A phenylalanine on one loop of the target, next to a valine and another phenylalanine, marks a site that also takes in hydrophobic strands and acidic helices. The target is a Knr4/Smi1-like domain-containing protein from the Rhizobium/Agrobacterium group, and the binder is a nanobody.

Target sequence: MLGRLRHGYQLPGASLSEIEACEASISIILPEDYKAFLRISNGFNDEVGQGYLVLWSVAELAKADGYELFEFQVDRFLIGSNGGPTAYGIIGGSYISIPFVFAGAWSDEVRVLGRTFDEFTRAVEAGEGS

Starting nanobody: QVQLQESGGGLVQPGGSLRLSCIASGRTSSLVAVGWFRQVPGKERTFVSGIILITGITYYVNSVKGRFTISRDRAKNTVYLQMNSLKPEDTAVYYCAATTWRNLLSYWGQGTQVTVSS

Modelled complex:
């Protein structure tokens, strides 16, 4: 399963109602596999193989934007970091990395790490997106 | 929307110090990170330093490590760049930039000139 994730679990996991409240607060529907992880662990913070993975809790996500910028399609958002200058996020259902601050367009800076949480954490384990 | 305004630039001799300020206003709760870039005429903007607002983690380009310090005052929605031991090659227009939590938008200030010359 996810044996690559060891000591960084943030217990207890988030309840279904906490996750739903978070989604409502930020007007974003999180991927089902990510929500399954949040039910186990409300965030994450640890080394993962060659990389480092910080995932924000539902409370931290809920504070991300109290008022959405005016876009009709909310398919790009951040969920964590490598503990340094690299952010992790979700774009169109795919897990990505991007520098926290960048000079060009976001689309020039994004690296796709995987389409599932398992693929994403495997990419982090391999040191991709660091 | 977020507006950024830099201040603190000027003329200074080599070895001198300046402190730049970047004041953010508007929907600042949407911001996840703030950083400084600099630009020499005819060149692209290059990264100098950044701070991740959620964690407070700071990071720097190698050429300024040990000389520049980025910090923030949450109550004032202000990010600072303390620049010590300034060198002529630090001469540039310094821009504050900020990235949003979602939609990955970046906002830029208008820039402040830093000139290091004898």
């Amino acid at each position: 399963m996810l044996g690559r994730l060891r000591h960084g679990y943030q217990l207890p996991g988030a309840s279904l109602s906490e996750i739903e409240a978070c989604e409502a607060s930020i007007s974003i529907i999180l991927p089902e596999d990510y929500k399954a992880f949040l039910r186990i662990s409300n965030g994450f913070n640890d080394e993962v193989g060659q990389g480092y993975l910080v995932l924000w809790s539902v409370a931290e996500l809920a504070k991300a934007d109290g008022y959405e910028l005016f876009e009709f399609q909310v398919d790009r958002f951040l969920i964590g970091s490598n503990g340094g200058p690299t952010a992790y996020g979700i774009i169109g259902g795919s897990y990505i990395s991007i520098p926290f601050v960048f000079a060009g367009a976001w689309s020039d800076e994004v690296r796709v790490l995987g389409r599932t949480f398992d693929e994403f954490t495997r990419a982090v384990e391999a040191g991709e997106g660091s | 929307q977020v507006q950024l305004q830099e201040s603190g630039g000027g003329l200074v001799q080599p070895g001198g110090s300046l402190r730049l300020s970047c004041i953010a206003s508007g929907r600042t709760s949407s911001l996840v990170a703030v950083g400084w870039f600099r630009q020499v005429p005819g060149k692209e903007r290059t990264f100098v330093s950044g701070i991740i607002l959620i964690t407070g983690i700071t990071y720097y380009v190698n050429s300024v490590k040990g000389r520049f310090t980025i910090s923030r005052d949450r109550a004032k929605n202000t990010v600072y760049l303390q620049m010590n031991s300034l060198k002529p090659e630090d001469t540039a227009v310094y821009y504050c930039a900020a990235t949003t939590w979602r939609n990955l938008l970046s906002y830029w200030g208008q820039g402040t000139q830093v000139t290091v010359s004898s």

All structures and binding outcomes here are computed, and none is measured. Nanobody numbering is sequential, without an antibody scheme. Changes are always in the binder, and each variant is compared with the baseline, the best design so far.

## Positions 27, 33 and 107

What happens with methionine in place of Arg27, leucine in place of Ala33 and arginine in place of Tyr107?

Prediction: Binding diminishes sharply, and the starting design remains the baseline. No reliable complex emerges. Ala33 lies against target Phe100, where leucine may not fit, while Arg27 only grazes target Tyr67 and Glu68, and Tyr107 has no stable partner. Any of the three changes could be responsible.

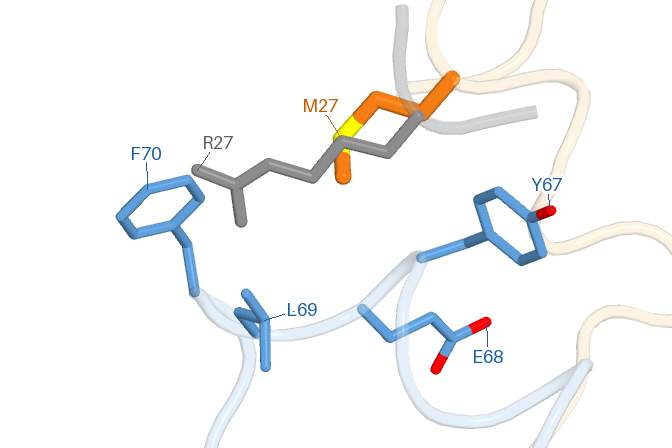
Methionine in place of Arg27 near target Tyr67 and Glu68, with the old side chain gray, the new one orange and target residues blue. These views use one predicted model apiece and draw its polar contacts as dashes; some don't hold up in repeat predictions, and the text doesn't count them.

## Positions 52, 55 and 101

What about valine in place of Ile52, aspartate in place of Thr55 and tyrosine in place of Trp101?

Prediction: The trio boosts binding and becomes the baseline. In CDR2, Val52 keeps target Phe100 but gives up Gly84, and Asp55 accepts a hydrogen bond from target Trp56, where threonine has no steady contact. In CDR3, Tyr101 retains tryptophan's packing on target Trp56 and Ala64 and adds Phe77 and Leu78. Either gain may contribute.

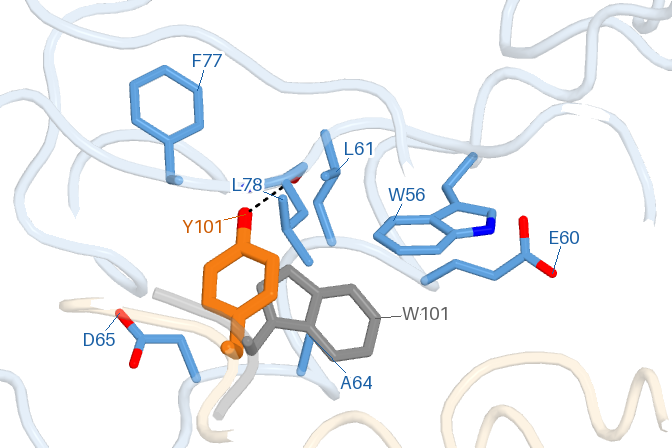
Tyrosine in place of Trp101, with target Trp56, Ala64, Phe77 and Leu78.

## Position 59

What does phenylalanine in place of Tyr59 do?

Prediction: This single change boosts binding and is carried forward. The CDR2 ring still rests on target Gly84 and Pro85 and now also meets Phe100. Shedding the hydroxyl probably suits this nonpolar patch.

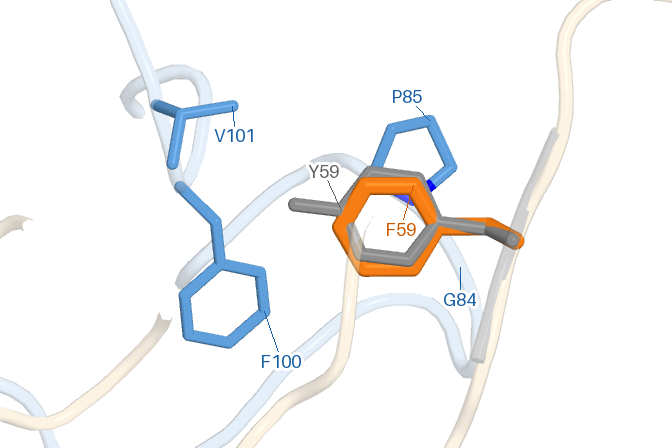
Phenylalanine in place of Tyr59, with target Gly84, Pro85 and Phe100.

## Positions 35 and 52

How does the binder fare with proline in place of Gly35 and alanine in place of Val52?

Prediction: Binding is greatly diminished, so the baseline stays. Pro35 presses on target Val101, which glycine only brushes, but the binder's Phe47 loses that same partner. Ala52 appears too short to reach target Phe100 as valine does. Proline may also strain the binder's strand.

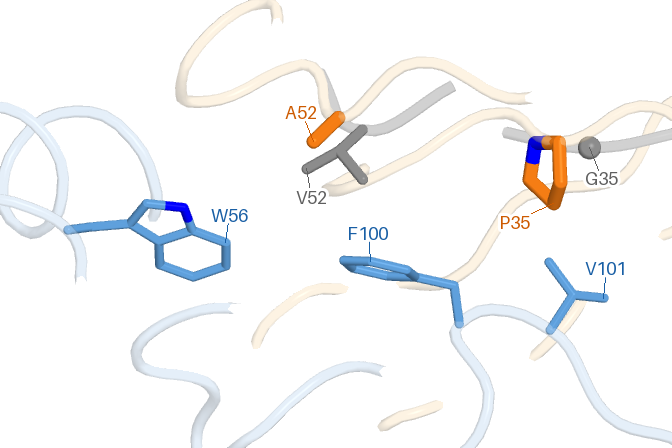
Alanine in place of Val52 and proline in place of Gly35, with target Phe100 and Val101.

## Positions 59, 101 and 103

What follows from tyrosine in place of Phe59, tryptophan in place of Tyr101 and serine in place of Asn103?

Prediction: Binding is about level, and the variant is not kept. Tyr59 loses target Phe100, Trp101 loses packing on target Phe77 and Leu78, and the binder's Arg102 loses its salt bridge to target Asp65. Ser103 and its CDR3 neighbors gain hydrogen bonds to target Glu68, which may offset those losses.

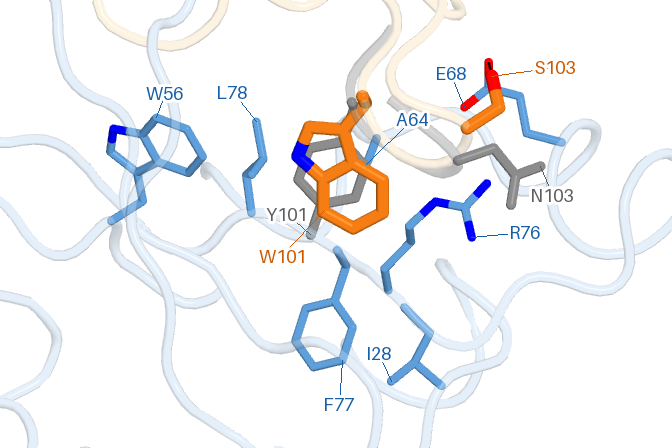
Tryptophan in place of Tyr101 and serine in place of Asn103, with target Trp56, Glu68 and Arg76.

## Positions 52, 59 and 101

And isoleucine in place of Val52, tyrosine in place of Phe59 and phenylalanine in place of Tyr101?

Prediction: These diminish binding, leaving the baseline as it is. Ile52 covers target Phe100 much as valine does, but Tyr59 again loses it. Phe101 gives up target Trp56 and the hydrogen bond to the backbone of Leu78. Since position 59 alone favors phenylalanine, the loss need not come from position 101.

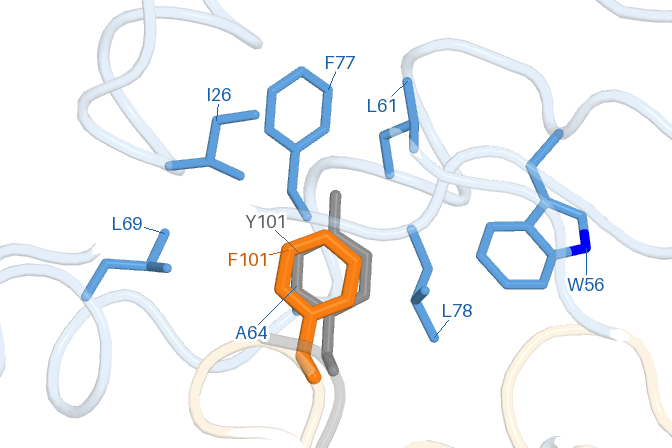
Phenylalanine in place of Tyr101, with target Ala64, Phe77 and Leu78.

## Positions 100 and 104

What comes of tyrosine in place of Thr100 and tryptophan in place of Leu104?

Prediction: Binding hardly moves, and the baseline holds. Leu104 touches target Arg76, Leu78 and Trp106, and the larger tryptophan extends to Phe77, Ile96, Ile98 and Val110. The binder's residue 100 has no lasting contact either way. Its Tyr101, however, loses target Phe77 and the hydrogen bond to Leu78, perhaps canceling the gain.

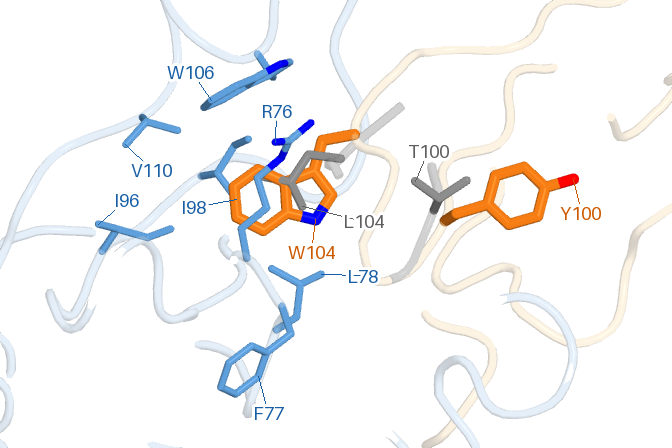
Tryptophan in place of Leu104 and tyrosine in place of Thr100, with target Leu78, Ile96, Ile98 and Trp106.

## Positions 56 and 104

What if aspartate in place of Gly56 accompanies tryptophan in place of Leu104?

Prediction: This pairing boosts binding, and both changes join the baseline. Trp104 fills the same hydrophobic pocket, this time without those losses at Tyr101. Burying its broad ring is a plausible cause. The binder's Asp56, like the glycine, has no steady target contact, though an indirect effect remains possible.

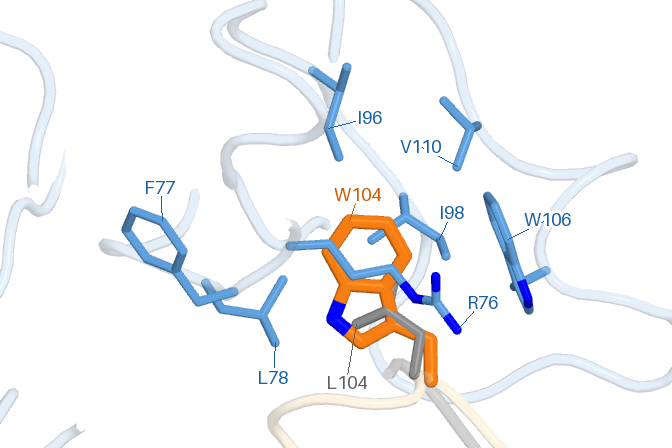
Tryptophan in place of Leu104, with target Phe77, Ile96, Ile98, Trp106 and Val110.

## Positions 101 and 106

What is the effect of glutamate in place of Tyr101 and tyrosine in place of Ser106?

Prediction: Binding diminishes steeply, and neither change is kept. The complex cannot be modelled with confidence. Glutamate would put a negative charge beside target Asp65 and the nonpolar Phe77 and Leu78, where tyrosine packs. A bulky Tyr106 could also disrupt the serine's hydrogen bond to the backbone of target Phe102.

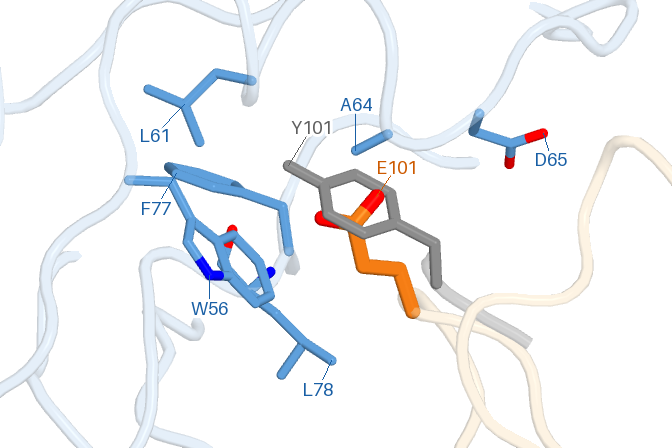
Glutamate in place of Tyr101, laid onto the baseline pose, with target Asp65, Phe77 and Leu78.

## Positions 30, 54 and 101

How about isoleucine in place of Ser30, arginine in place of Ile54 and glutamate in place of Tyr101?

Prediction: The set heavily diminishes binding and is dropped. Again there is no dependable pose. Ser30 has no regular partner, but Ile54 and Tyr101 both lie against target Trp56 and Ala64, a surface likely to resent buried charges. Glu101 recurs here, though it is never tested alone.

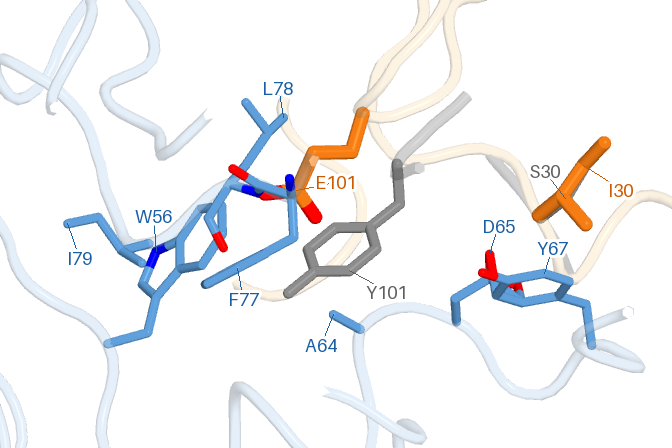
Glutamate in place of Tyr101 and isoleucine in place of Ser30, laid onto the baseline pose, with target Trp56, Asp65 and Tyr67.

## Positions 30, 100 and 103

What results from threonine in place of Ser30, glycine in place of Thr100 and threonine in place of Asn103?

Prediction: Together they boost binding and form the new baseline. Thr30, in CDR1, gains packing on target Glu68. Asn103 only skims the target in the outgoing baseline, whereas Thr103 hydrogen-bonds through its backbone to target Arg76. Gly100 makes no steady contact but may let CDR3 settle, as Trp104 now reaches target Ile91. The credit cannot be divided.

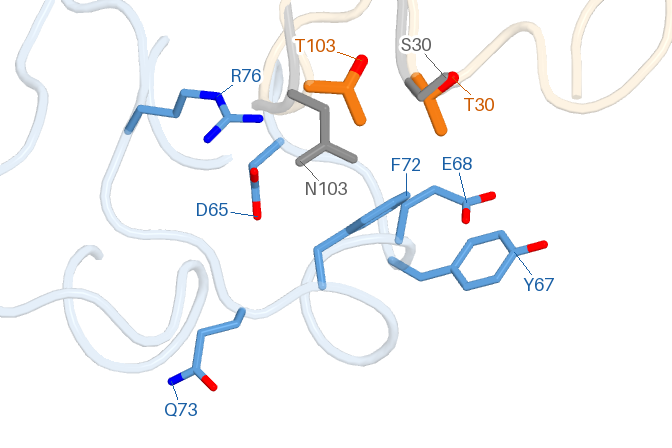
Threonine in place of both Asn103 and Ser30, with target Glu68 and Arg76.

## Positions 32, 102 and 105

What happens with arginine in place of Val32, serine in place of Arg102 and phenylalanine in place of Leu105?

Prediction: A large drop in binding leaves the baseline unchanged. No convincing pose is found. Arg32 would bring charge to target Leu78 and Phe100, where valine packs. Serine cannot reproduce Arg102's salt bridge to target Asp65 or its reach to Ile28, Val74 and Phe77. Leu105 only brushes target Trp106, so its role is less clear.

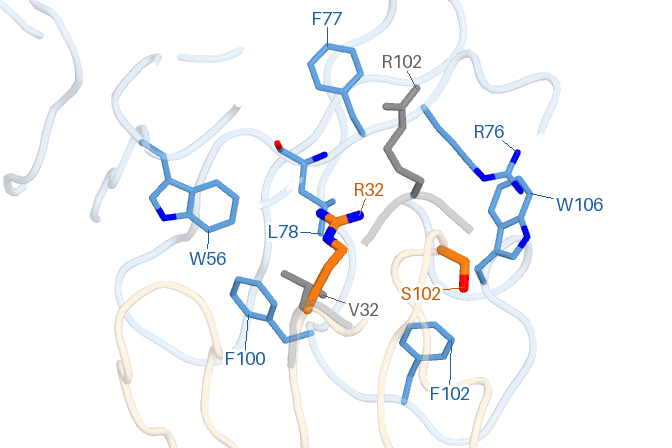
Serine in place of Arg102 and arginine in place of Val32, laid onto the baseline pose, with target Phe77, Leu78 and Phe100.

## Positions 55 and 104

What do threonine in place of Asp55 and leucine in place of Trp104 do?

Prediction: Restoring these starting residues diminishes binding greatly, so the baseline stands. Thr55 loses the hydrogen bond to target Trp56, and Leu104 withdraws from target Phe77, Ile91, Ile96, Ile98 and Val110. Both losses may matter.

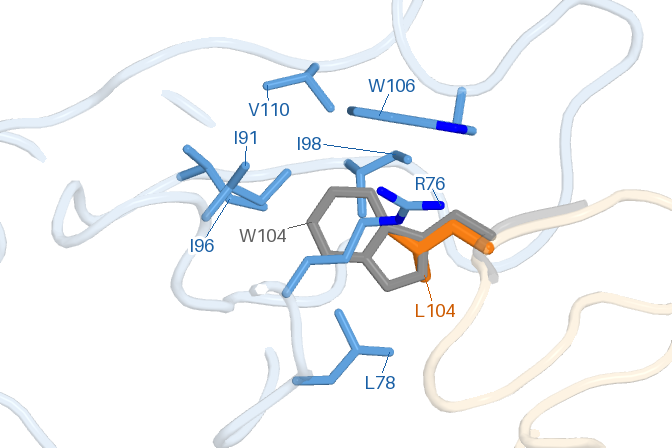
Leucine in place of Trp104, with target Ile91, Ile96, Ile98 and Val110.

## Positions 35, 101 and 103

What about phenylalanine in place of Gly35, histidine in place of Tyr101 and tryptophan in place of Thr103?

Prediction: Binding is much diminished, and the variant is set aside. The binder shifts on the target. Phe35 adds packing on target Phe100 and Val101, but His101 moves from target Phe77 toward Glu60 and Lys63, and Trp103 loses the bond to target Arg76. Added bulk may be displacing the binder.

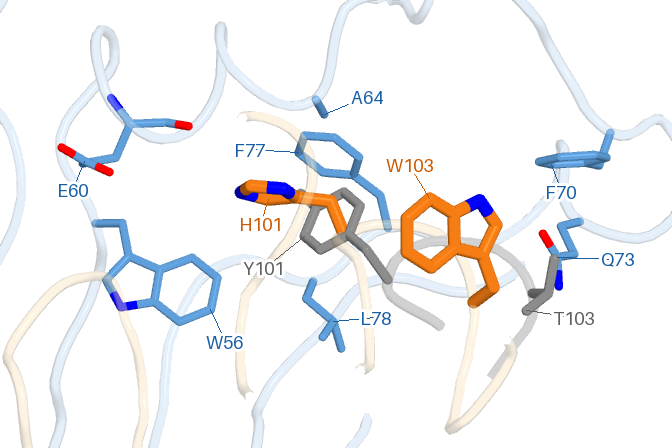
Histidine in place of Tyr101 and tryptophan in place of Thr103, with target Glu60, Phe77 and Leu78.

## Positions 59 and 102

How does the binder fare with arginine in place of Phe59 and lysine in place of Arg102?

Prediction: The pair sharply diminishes binding and is not adopted. The binder's placement becomes uncertain. Arg59 would set a charge against target Pro85 and Phe100. Lysine keeps the charge that pairs with target Asp65 but lacks arginine's flat, hydrogen-bonding tip. Either change could explain the result.

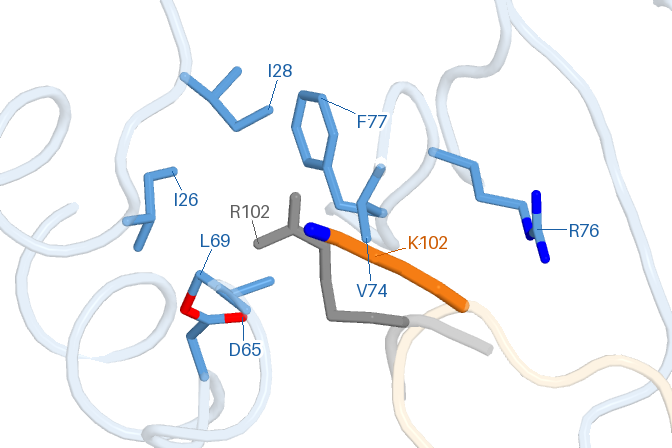
Lysine in place of Arg102, laid onto the baseline pose, with target Ile28, Asp65 and Arg76.

## Position 103

What does isoleucine in place of Thr103 do?

Prediction: On its own it diminishes binding, and threonine stays. Ile103 touches target Phe72 but loses the backbone hydrogen bond to target Arg76, while the binder's Tyr101 slips off target Asp65. The larger, nonpolar side chain probably nudges CDR3 out of position.

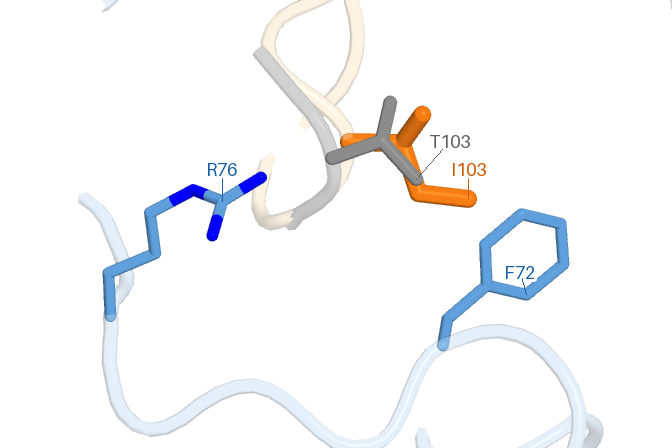
Isoleucine in place of Thr103, with target Phe72 and Arg76.

## The resulting design

The best design carries Thr30, Val52, Asp55, Asp56, Phe59, Gly100, Tyr101, Thr103 and Trp104. Its interface is modelled confidently, and it is predicted to bind far better than the start.

Final sequence: QVQLQESGGGLVQPGGSLRLSCIASGRTSTLVAVGWFRQVPGKERTFVSGIVLIDDITFYVNSVKGRFTISRDRAKNTVYLQMNSLKPEDTAVYYCAATGYRTWLSYWGQGTQVTVSS

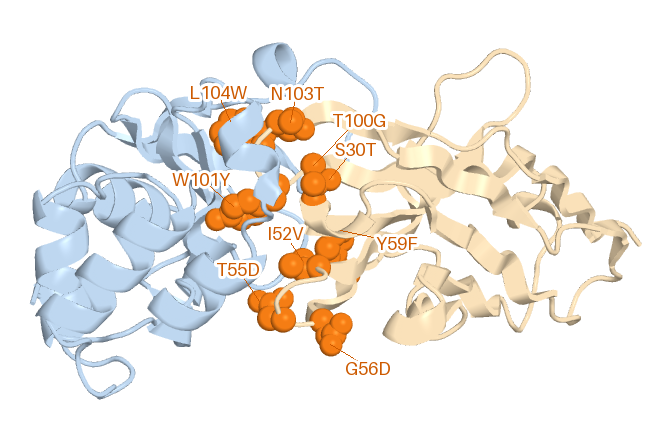
The final complex, with the target pale blue, the binder pale orange and side chains that differ from the start as orange spheres.

## What the target wants

The predictions favor nonpolar cover for target Phe100, supplied by the binder's Val32, Ala33, Val52 and Phe59, with framework Phe37 and Phe47 on neighboring target Val101. Near target Trp56, they favor a hydrophobic side chain at binder position 54 and a hydrogen-bond acceptor at 55.

In CDR3, the favored pattern is tyrosine at 101 against target Phe77 and Leu78, arginine at 102 paired with target Asp65, a small polar residue at 103 beside target Arg76, and tryptophan at 104 in the pocket around target Ile96, Ile98 and Trp106.

The predictions disfavor variants with charges at binder positions 32, 54, 59 or 101, larger residues at 33 or 35, alanine at 52, bulky nonpolar residues at 103, or a replacement for Arg102. Only the preferences for phenylalanine over tyrosine at 59 and threonine over isoleucine at 103 rest on single changes, and the others are inferred from combinations.